# A helical minibinder against a bacterial effector binding domain

The target was the effector binding domain of a bacterial transcription activator from Bacillota. Its site comprised a helix bearing both small and aromatic side chains, neighboring strands, and a glycine-containing loop, with several acidic residues among them.

Target sequence: MNYRIEQKDAFTIVGVKKRFSHIEGLGENIGRMWSETSAETFEQIAGLGDTEPYGLLGVYSGMYDDNTTDYYIATTTKKSCPETLCELEIPSLTWAIFEITGPMPTAMAEIWGRIFSEWFPTSGYKHAEAPEVEWYSKGDLSATDYKSEIWIPVIKE

Starting binder, 74 residues: GEEELEEKLREFVAYIESILKKAKKAGDKKRWKFVKKFGQAKFSFLYEHYGKKYREVAEKYGDKLKDVIERLEQ

The two are predicted to dock like this:
Amino acid sequence: MNYRIEQKDAFTIVGVKKRFSHIEGLGENIGRMWSETSAETFEQIAGLGDTEPYGLLGVYSGMYDDNTTDYYIATTTKKSCPETLCELEIPSLTWAIFEITGPMPTAMAEIWGRIFSEWFPTSGYKHAEAPEVEWYSKGDLSATDYKSEIWIPVIKE
Amino acid sequence: GEEELEEKLREFVAYIESILKKAKKAGDKKRWKFVKKFGQAKFSFLYEHYGKKYREVAEKYGDKLKDVIERLEQ
């Protein structure tokens, strides 16, 4: 697995939000959310992107006591959040950033699994108990050379 | 394959057990609650993306994770 460690300042994301169970059907529900989001909404979100990290993000806000999470399809912006969209502030954190090459969703799902079963146990890091980020490059999500990233907030043990 | 999935699930449950034990020993109730939710959520993800095809293996390790949590809550 190819990864890097980066300290990043806080940033604000703006996008669409849905709440899903994180103990049943999360991936299917997220996949549906992506497919049901209109081209107009994606264009609105993309048009707000004006600062790093550039591009589209999928963000898991946390794990709530009722076994749900809020998931965002969003971009990073310094602009005011439109009334039709939702914002979330991501705190200043140290990130383990896993670099992924391959078609969605299979390439990203494989890396998610390896992070928890292979990387974390031997990494010397623990989860910082903060949002998790998926970064999506522009281009064809089905391409064999499609680029994406998973960002895990971490604290060195 | 099925053998590869079983190895991933076994290592995941062992990892969750180890950090639950560490949090319990330290008396860190906030960390313990987080790791419990984390283990359940990420196991559900692994089941959804890998375990449906090999349901019997996935259910075995779902039961093992549940047993670990129950033992350590006492």
């Amino acid at each position: 697995m190819n990864y890097r460690i980066e300290q990043k300042d806080a940033f604000t994301i703006v996008g669409v939000k849905k709440r899903f169970s994180h103990i049943e059907g999360l991936g299917e529900n997220i996949g549906r959310m992506w497919s049901e989001t209109s081209a107009e909404t994606f264009e609105q979100i993309a048009g707000l992107g004006d600062t790093e990290p550039y591009g589209l993000l999928g963000v898991y806000s946390g794990m709530y006591d009722d076994n749900t999470t809020d998931y965002y399809i969003a971009t990073t912006t310094k602009k005011s959040c439109p009334e039709t969209l939702c914002e979330l502030e991501i705190p200043s954190l140290t990130w383990a950033i896993f670099e992924i090459t391959g078609p969605m969703p299979t390439a990203m799902a494989e890396i998610w699994g390896r992070i928890f079963s292979e990387w974390f146990p031997t990494s010397g890091y623990k989860h910082a108990e903060a949002p998790e980020v998926e970064w999506y490059s522009k281009g064809d999500l089905s391409a064999t050379d499609y680029k994406s990233e998973i960002w895990i907030p971490v604290i060195k043990e | 394959g099925e053998e590869e999935l079983e190895e991933k699930l076994r290592e995941f449950v062992a990892y969750i057990e180890s950090i639950l034990k560490k949090a319990k020993k330290a008396g860190d109730k906030k960390r313990w609650k987080f790791v419990k939710k984390f283990g359940q959520a990420k196991f559900s993800f692994l089941y959804e993306h890998y375990g449906k095809k090999y349901r019997e293996v996935a259910e075995k390790y779902g039961d093992k994770l549940k047993d670990v949590i129950e033992r350590l809550e006492q």

The binder met this site with its first two helices. All structures and binding outcomes described here were predicted, and none was measured. Each design was made from, and compared with, the best one so far, called the working design.

## The target helix and the patch around Met63

The first design combined Lys8Phe and Phe38Arg. Binder Lys8 had formed a salt bridge with target Glu110 and touched Ser117, while binder Phe38 lay against target Met63, Phe116 and His127. Incorporating the pair was predicted to reduce affinity. No reliable pose emerged. A charge in that largely nonpolar patch was a plausible cause, although the two mutations were not separated.

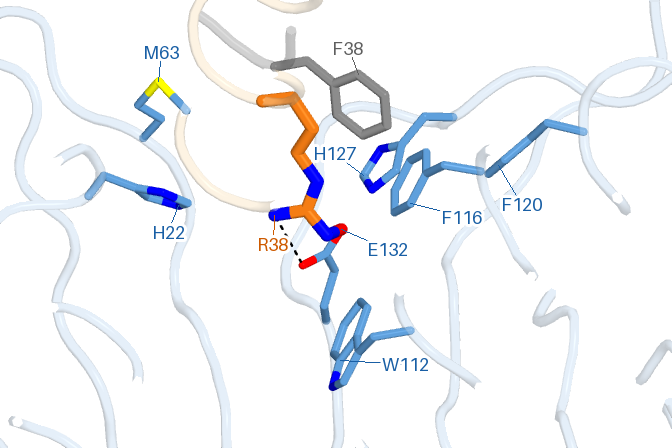
Phe38Arg, with the old side chain in gray, the new one in orange, and target residues including Met63, Phe116 and His127 in blue. Throughout, dashed lines are the polar contacts of just the one model drawn; only those that persist from model to model count as bonds in the text.

The next design carried Lys8Ala, Gln40Arg and Tyr50Asp. Lys8 had paired with target Glu110, Gln40 had grazed target Ile23 and Asn67, and Tyr50 had hydrogen-bonded to target Glu110 and the backbone of Ala109 and Glu110. As a result of these mutations, predicted affinity decreased. The binder could not be placed with confidence, but an aspartate beside the target's Glu110 may have been repelled.

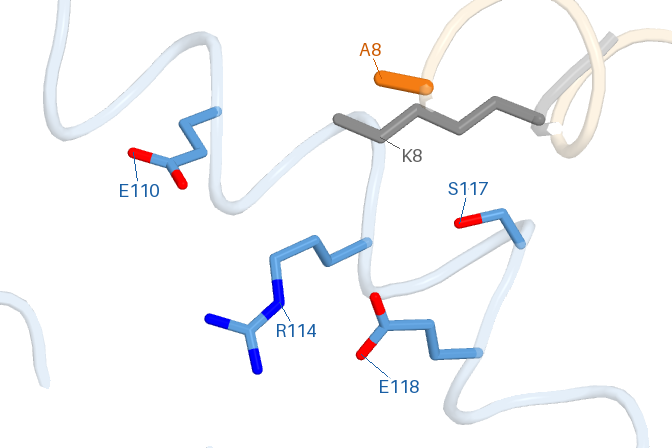
Lys8Ala beside target Glu110, Arg114, Ser117 and Glu118.

Glu11Asp shortened a first-helix side chain that had only brushed target Ser117. Of the working design and this variant, the better predicted binder was the working design. The variant had no dependable pose, which so marginal a contact did not explain. Aspartate's lower helix propensity may have contributed.

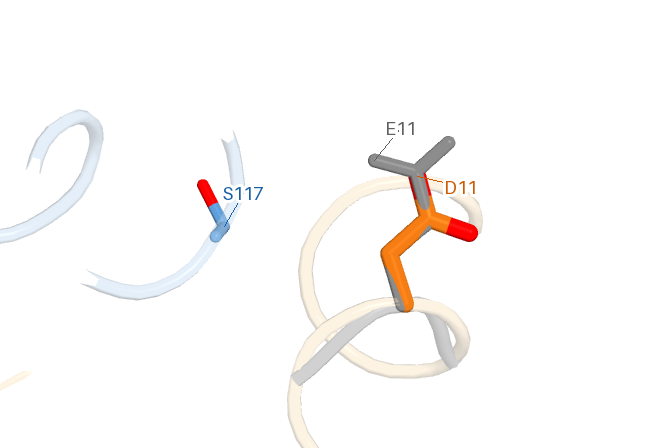
Glu11Asp beside target Ser117.

Phe34Lys and Phe45Ser replaced two rings on the second helix. Phe34 had rested on target Met63, His127 and Glu129, and Phe45 on target Ala109 and Trp112. Incorporating both was expected to lower affinity. The modelled complex was uncertain, probably because nonpolar surface had been removed at two separate places.

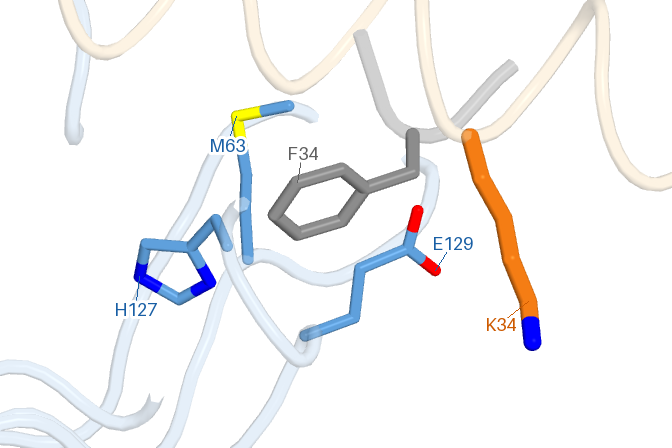
Phe34Lys with target Met63, His127 and Glu129.

Glu11His, Lys37Tyr and Phe38Thr came together. Glu11 had lain near target Ser117, and Phe38 in the patch around target Met63. Lys37 had touched that methionine, hydrogen-bonded to its backbone and formed a salt bridge with target Asp65. With these mutations, computed affinity fell, and no trustworthy pose remained. Loss of the ion pair could have been responsible, as could a small, β-branched threonine in the helix.

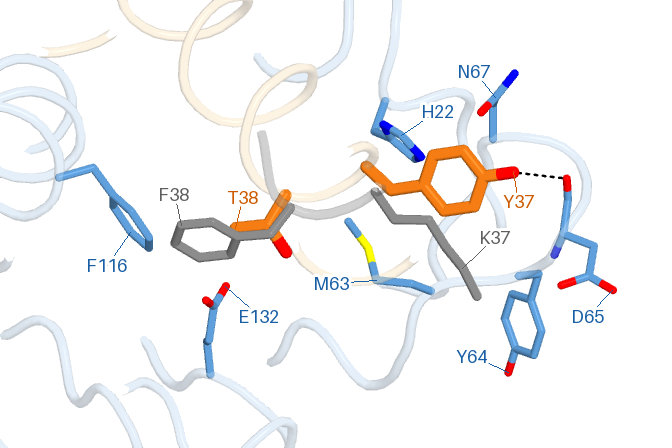
Lys37Tyr and Phe38Thr near target Met63, Tyr64, Asp65 and Phe116.

## The target segment from His22 to Glu28

Lys37Glu reversed the charge facing target Asp65, and was paired with Glu48His. Binder Glu48 had lain over target Gly25 and Gly27 and hydrogen-bonded to the backbone of Leu26, Gly27 and Glu28, close to the last residue's like charge. Between the working design and the variant, prediction favored the working design. The variant's placement was unresolved, and repulsion from target Asp65 was one likely factor.

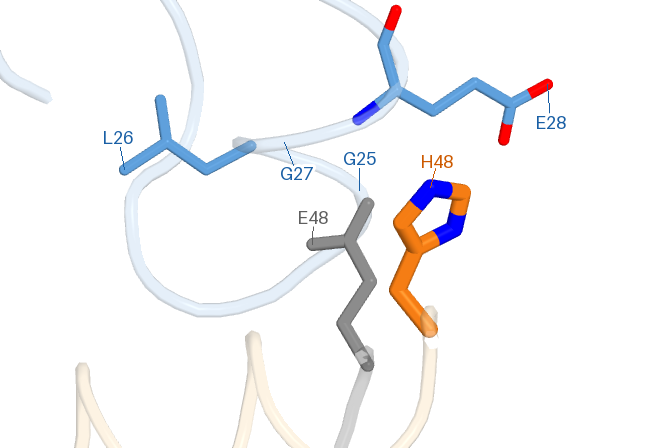
Glu48His, with the variant laid onto the earlier design's pose, beside target Gly25, Leu26, Gly27 and Glu28.

Gln40Met, Ala41Tyr and Glu48Gln all faced this segment. Gln40 had skimmed target Ile23, Ala41 had sat against target His22, and Glu48 had bonded to the target backbone. Incorporating the three was predicted to weaken binding. Without a credible pose the cause stayed open, though tyrosine may have been too bulky for an alanine's place.

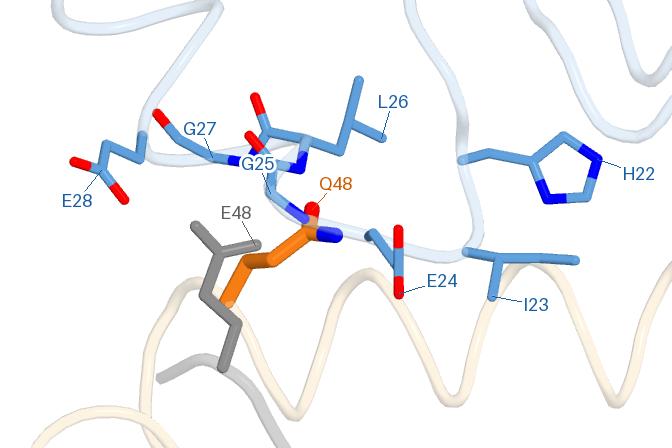
Glu48Gln along the target segment from His22 to Glu28.

Lys42His was combined with Glu48Asp. Lys42 had lain along target Phe116 and formed a salt bridge with Glu132, while Glu48 reached the target backbone around Gly27. As a result of the pair, expected affinity dropped, and the docking became uncertain. Both replacements were shorter, and a mostly neutral histidine would probably have been a poor partner for target Glu132.

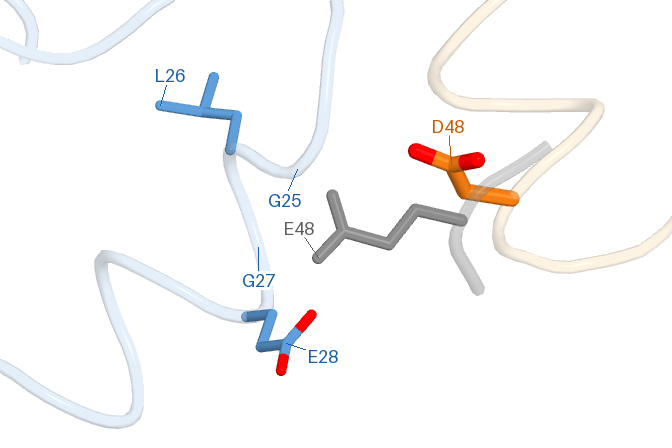
Glu48Asp beside target Gly25, Leu26, Gly27 and Glu28.

## The binder's first helix

Lys8Met removed the charge from the residue that had paired with target Glu110 and touched Ser117. Of the two designs, the better predicted binder was the variant, by a wide margin, and it became the working design. Met8 kept the contact with target Ser117 and gave up the salt bridge, so the contacts alone did not explain the gain. A flexible, nonpolar chain may have been cheaper to shield from water. Phenylalanine and alanine had been tried here only alongside other mutations.

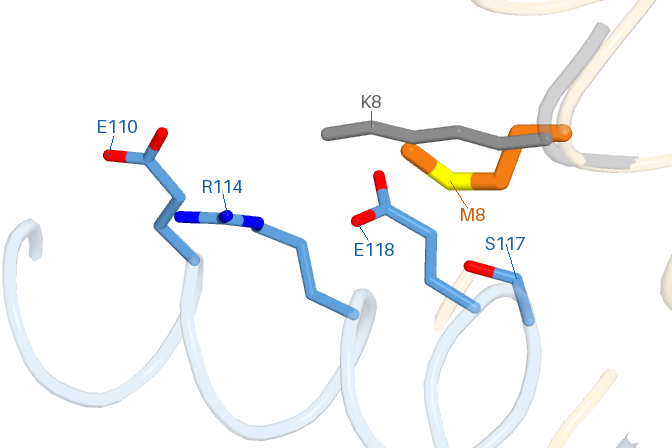
Lys8Met beside target Glu110, Arg114, Ser117 and Glu118.

Tyr15Ile replaced a ring that had leaned on target Phe120 and Pro121. Incorporating it was predicted to reduce affinity sharply. No convincing pose was found. A shorter, β-branched side chain may have been unable to reach this target loop as tyrosine had.

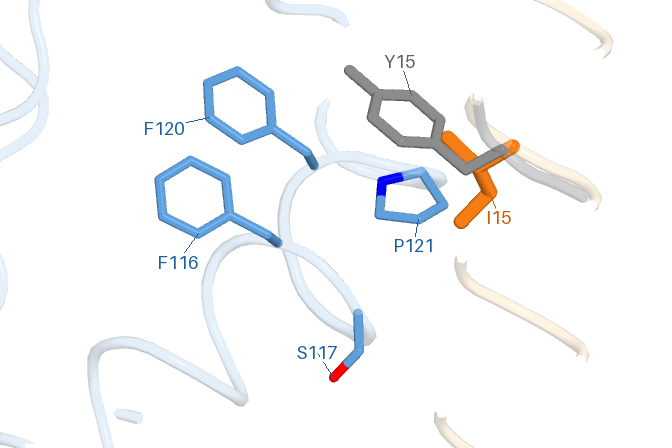
Tyr15Ile, with the variant laid onto the earlier design's pose, near target Phe116, Phe120 and Pro121.

Tyr15Phe removed only the hydroxyl from the same ring beside target Phe120 and Pro121. As a result, modelled affinity decreased greatly, again without a reliable pose. The hydroxyl therefore appeared to matter, although no hydrogen bond to the target had been seen that would account for it.

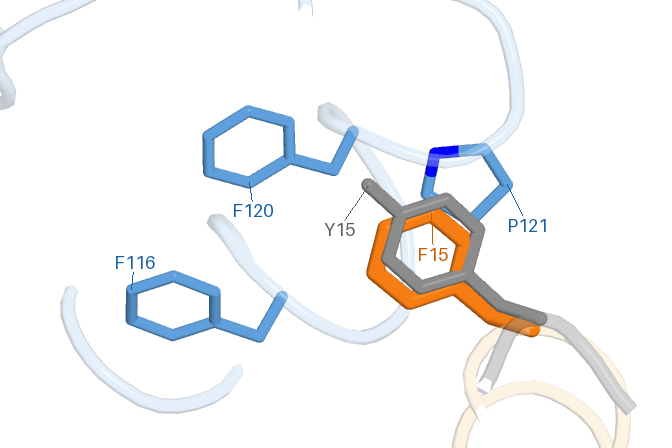
Tyr15Phe with target Phe116, Phe120 and Pro121.

## The center of the interface and its edges

Phe38Glu and Lys42Gln altered two residues that had both touched target Phe116. Phe38 had also met target Met63 and His127, and Lys42 had paired with target Glu132. Of the working design and this variant, the working design was by far the stronger predicted binder. The variant lacked a well-defined pose. Adding an acid while removing a base probably suited neither the nonpolar patch nor the nearby glutamate.

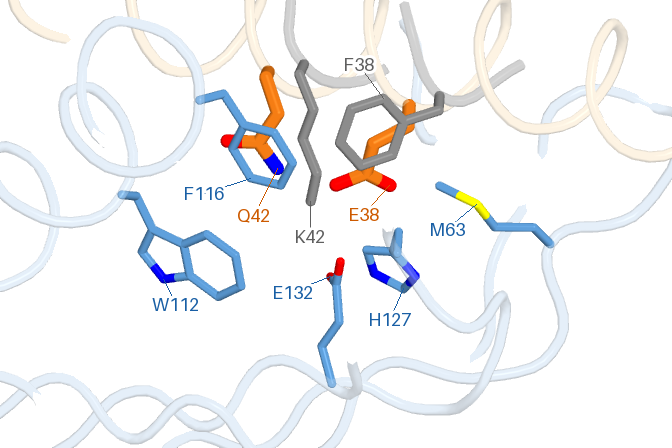
Phe38Glu and Lys42Gln among target Met63, Trp112, Phe116, His127 and Glu132.

Another design joined Tyr15Phe to Glu48Phe and His49Tyr. Tyr15 had contacted target Phe120 and Pro121, Glu48 the target backbone from Leu26 to Glu28, and His49 target Ala109. Incorporating these mutations was expected to cut affinity severely.

The new rings at positions 15 and 49 kept their predecessors' partners, while Phe48 touched target Gly27 and Glu28 without hydrogen bonds. Some packing was gained elsewhere, but binder Arg31 and Ser44 lost their bonds to the target backbone, and binder Leu46 left target Gly113. Since Tyr15Phe alone had been costly, the other two mutations could not be judged.

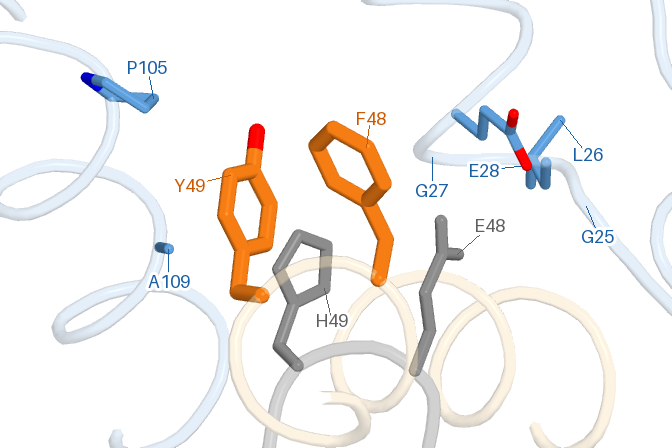
Glu48Phe and His49Tyr near target Gly27, Glu28, Pro105 and Ala109.

Phe38Leu and Phe45Tyr changed the ring lying on target Met63, Phe116 and His127 and the ring lying on target Ala109 and Trp112. As a result of the two mutations, predicted affinity increased greatly, and both were carried forward with Met8.

Leu38 retained the same partners, and Tyr45 added target Gly27 to those it inherited. Binder Met8, Glu11 and Tyr15 gained contact with target Gly113, Ser117 and Phe116, respectively, whereas binder Ser44 and Glu48 lost hydrogen bonds to the target backbone. The smaller leucine may have let the binder settle closer to the target helix, though this design did not divide the credit.

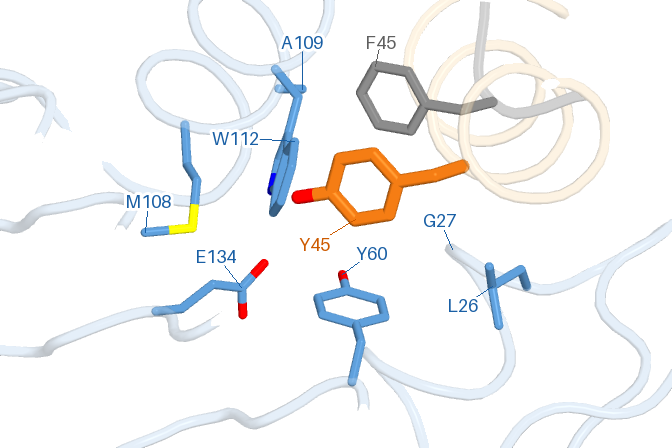
Phe45Tyr among target residues including Gly27, Tyr60, Ala109 and Trp112.

Glu11Lys, Glu48Arg and Tyr50Phe followed. In the working design, Glu11 touched target Ser117, Glu48 lay against target Gly25, Gly27 and the like-charged Glu28, and Tyr50 bonded to the backbone of target Glu110. Of the two designs, the better predicted binder was the variant, which became the working design.

Lys11 stayed on target Ser117, Arg48 met target Gly27 and Glu28, and Phe50 rested on target Ala109. Binder Met8, Lys37 and Leu46 gained packing with target Ser117, Asp65 and Trp112, respectively. Exchanging two acids for bases plausibly suited the acidic site, although no new salt bridge appeared and none of the three mutations was tested alone.

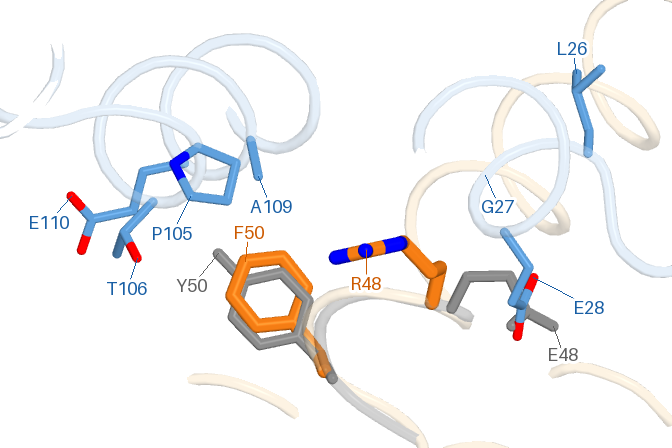
Glu48Arg and Tyr50Phe near target Gly27, Glu28, Ala109 and Glu110.

Leu38Phe restored the original ring where leucine had contacted target Met63, Phe116 and His127. Incorporating it was predicted to reduce affinity, so leucine stayed. The ring reached the same residues, and binder Ala41 gained a backbone hydrogen bond with target His22, but binder Met8 lost target Ser117. This single change showed a preference for leucine in this setting, perhaps because the larger ring shifted the binder slightly.

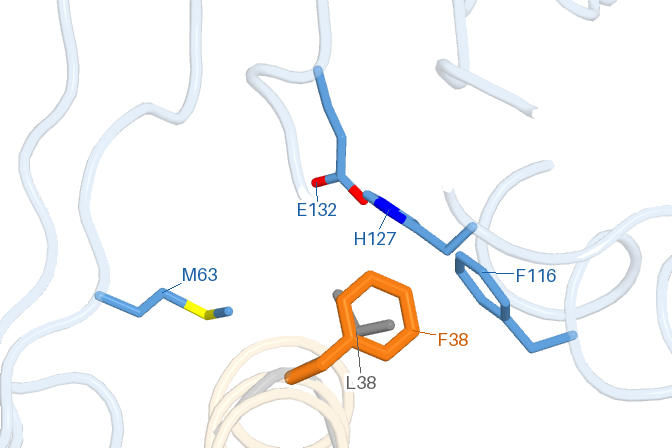
Leu38Phe with target Met63, Phe116, His127 and Glu132.

Ala41Tyr was paired with Lys42Asn. Ala41 had touched target His22, while Lys42 had run along target Trp112 and Phe116 and paired with Glu132. As a result of these mutations, computed affinity fell steeply. Tyr41 reached target Leu26 and Tyr60 as well as His22, but Asn42 kept only target Phe116. Binder Phe50 gained a contact, while Met8, Lys37 and Leu38 gave some up. The added packing apparently could not offset the missing salt bridge, or the tyrosine itself displaced the binder.

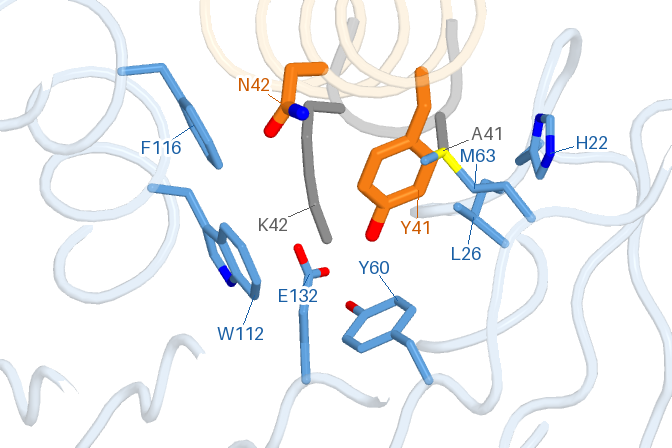
Ala41Tyr and Lys42Asn among target His22, Leu26, Tyr60, Phe116 and Glu132.

## The interface as a whole

The best design carried Lys8Met, Glu11Lys, Phe38Leu, Phe45Tyr, Glu48Arg and Tyr50Phe. It was predicted to bind far better than the starting design, and its interface was modelled with confidence.

Final sequence: GEEELEEMLRKFVAYIESILKKAKKAGDKKRWKFVKKLGQAKFSYLYRHFGKKYREVAEKYGDKLKDVIERLEQ

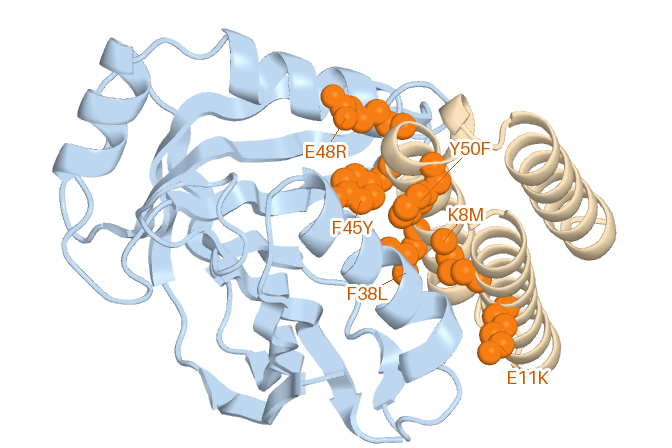
The whole final complex, with the target in pale blue, the binder in pale orange, and side chains that differ from the start as orange spheres.

The predictions favored a largely nonpolar center. Binder Phe34 and Leu38 covered target Met63 and His127, binder Tyr45 and Leu46 met target Trp112, and binder Phe12 and Tyr15 met target Phe116. Single mutations supported methionine over lysine at position 8, tyrosine over phenylalanine or isoleucine at 15, and leucine over phenylalanine at 38.

Around that center they favored positive charge, with binder Arg31, Lys37 and Lys42 paired with target Glu129, Asp65 and Glu132, respectively. The binder's basic Lys11 and Arg48, like its aromatic Tyr45 and Phe50, were supported only in combination.

The predictions disfavored aspartate at binder position 11. They also disfavored combinations that put charged or small polar side chains at 34, 38 or 45, removed the lysine at 37 or 42, or placed tyrosine at 41. Extra contacts alone did not ensure better predicted binding, and the designs that advanced kept both the nonpolar center and those flanking salt bridges.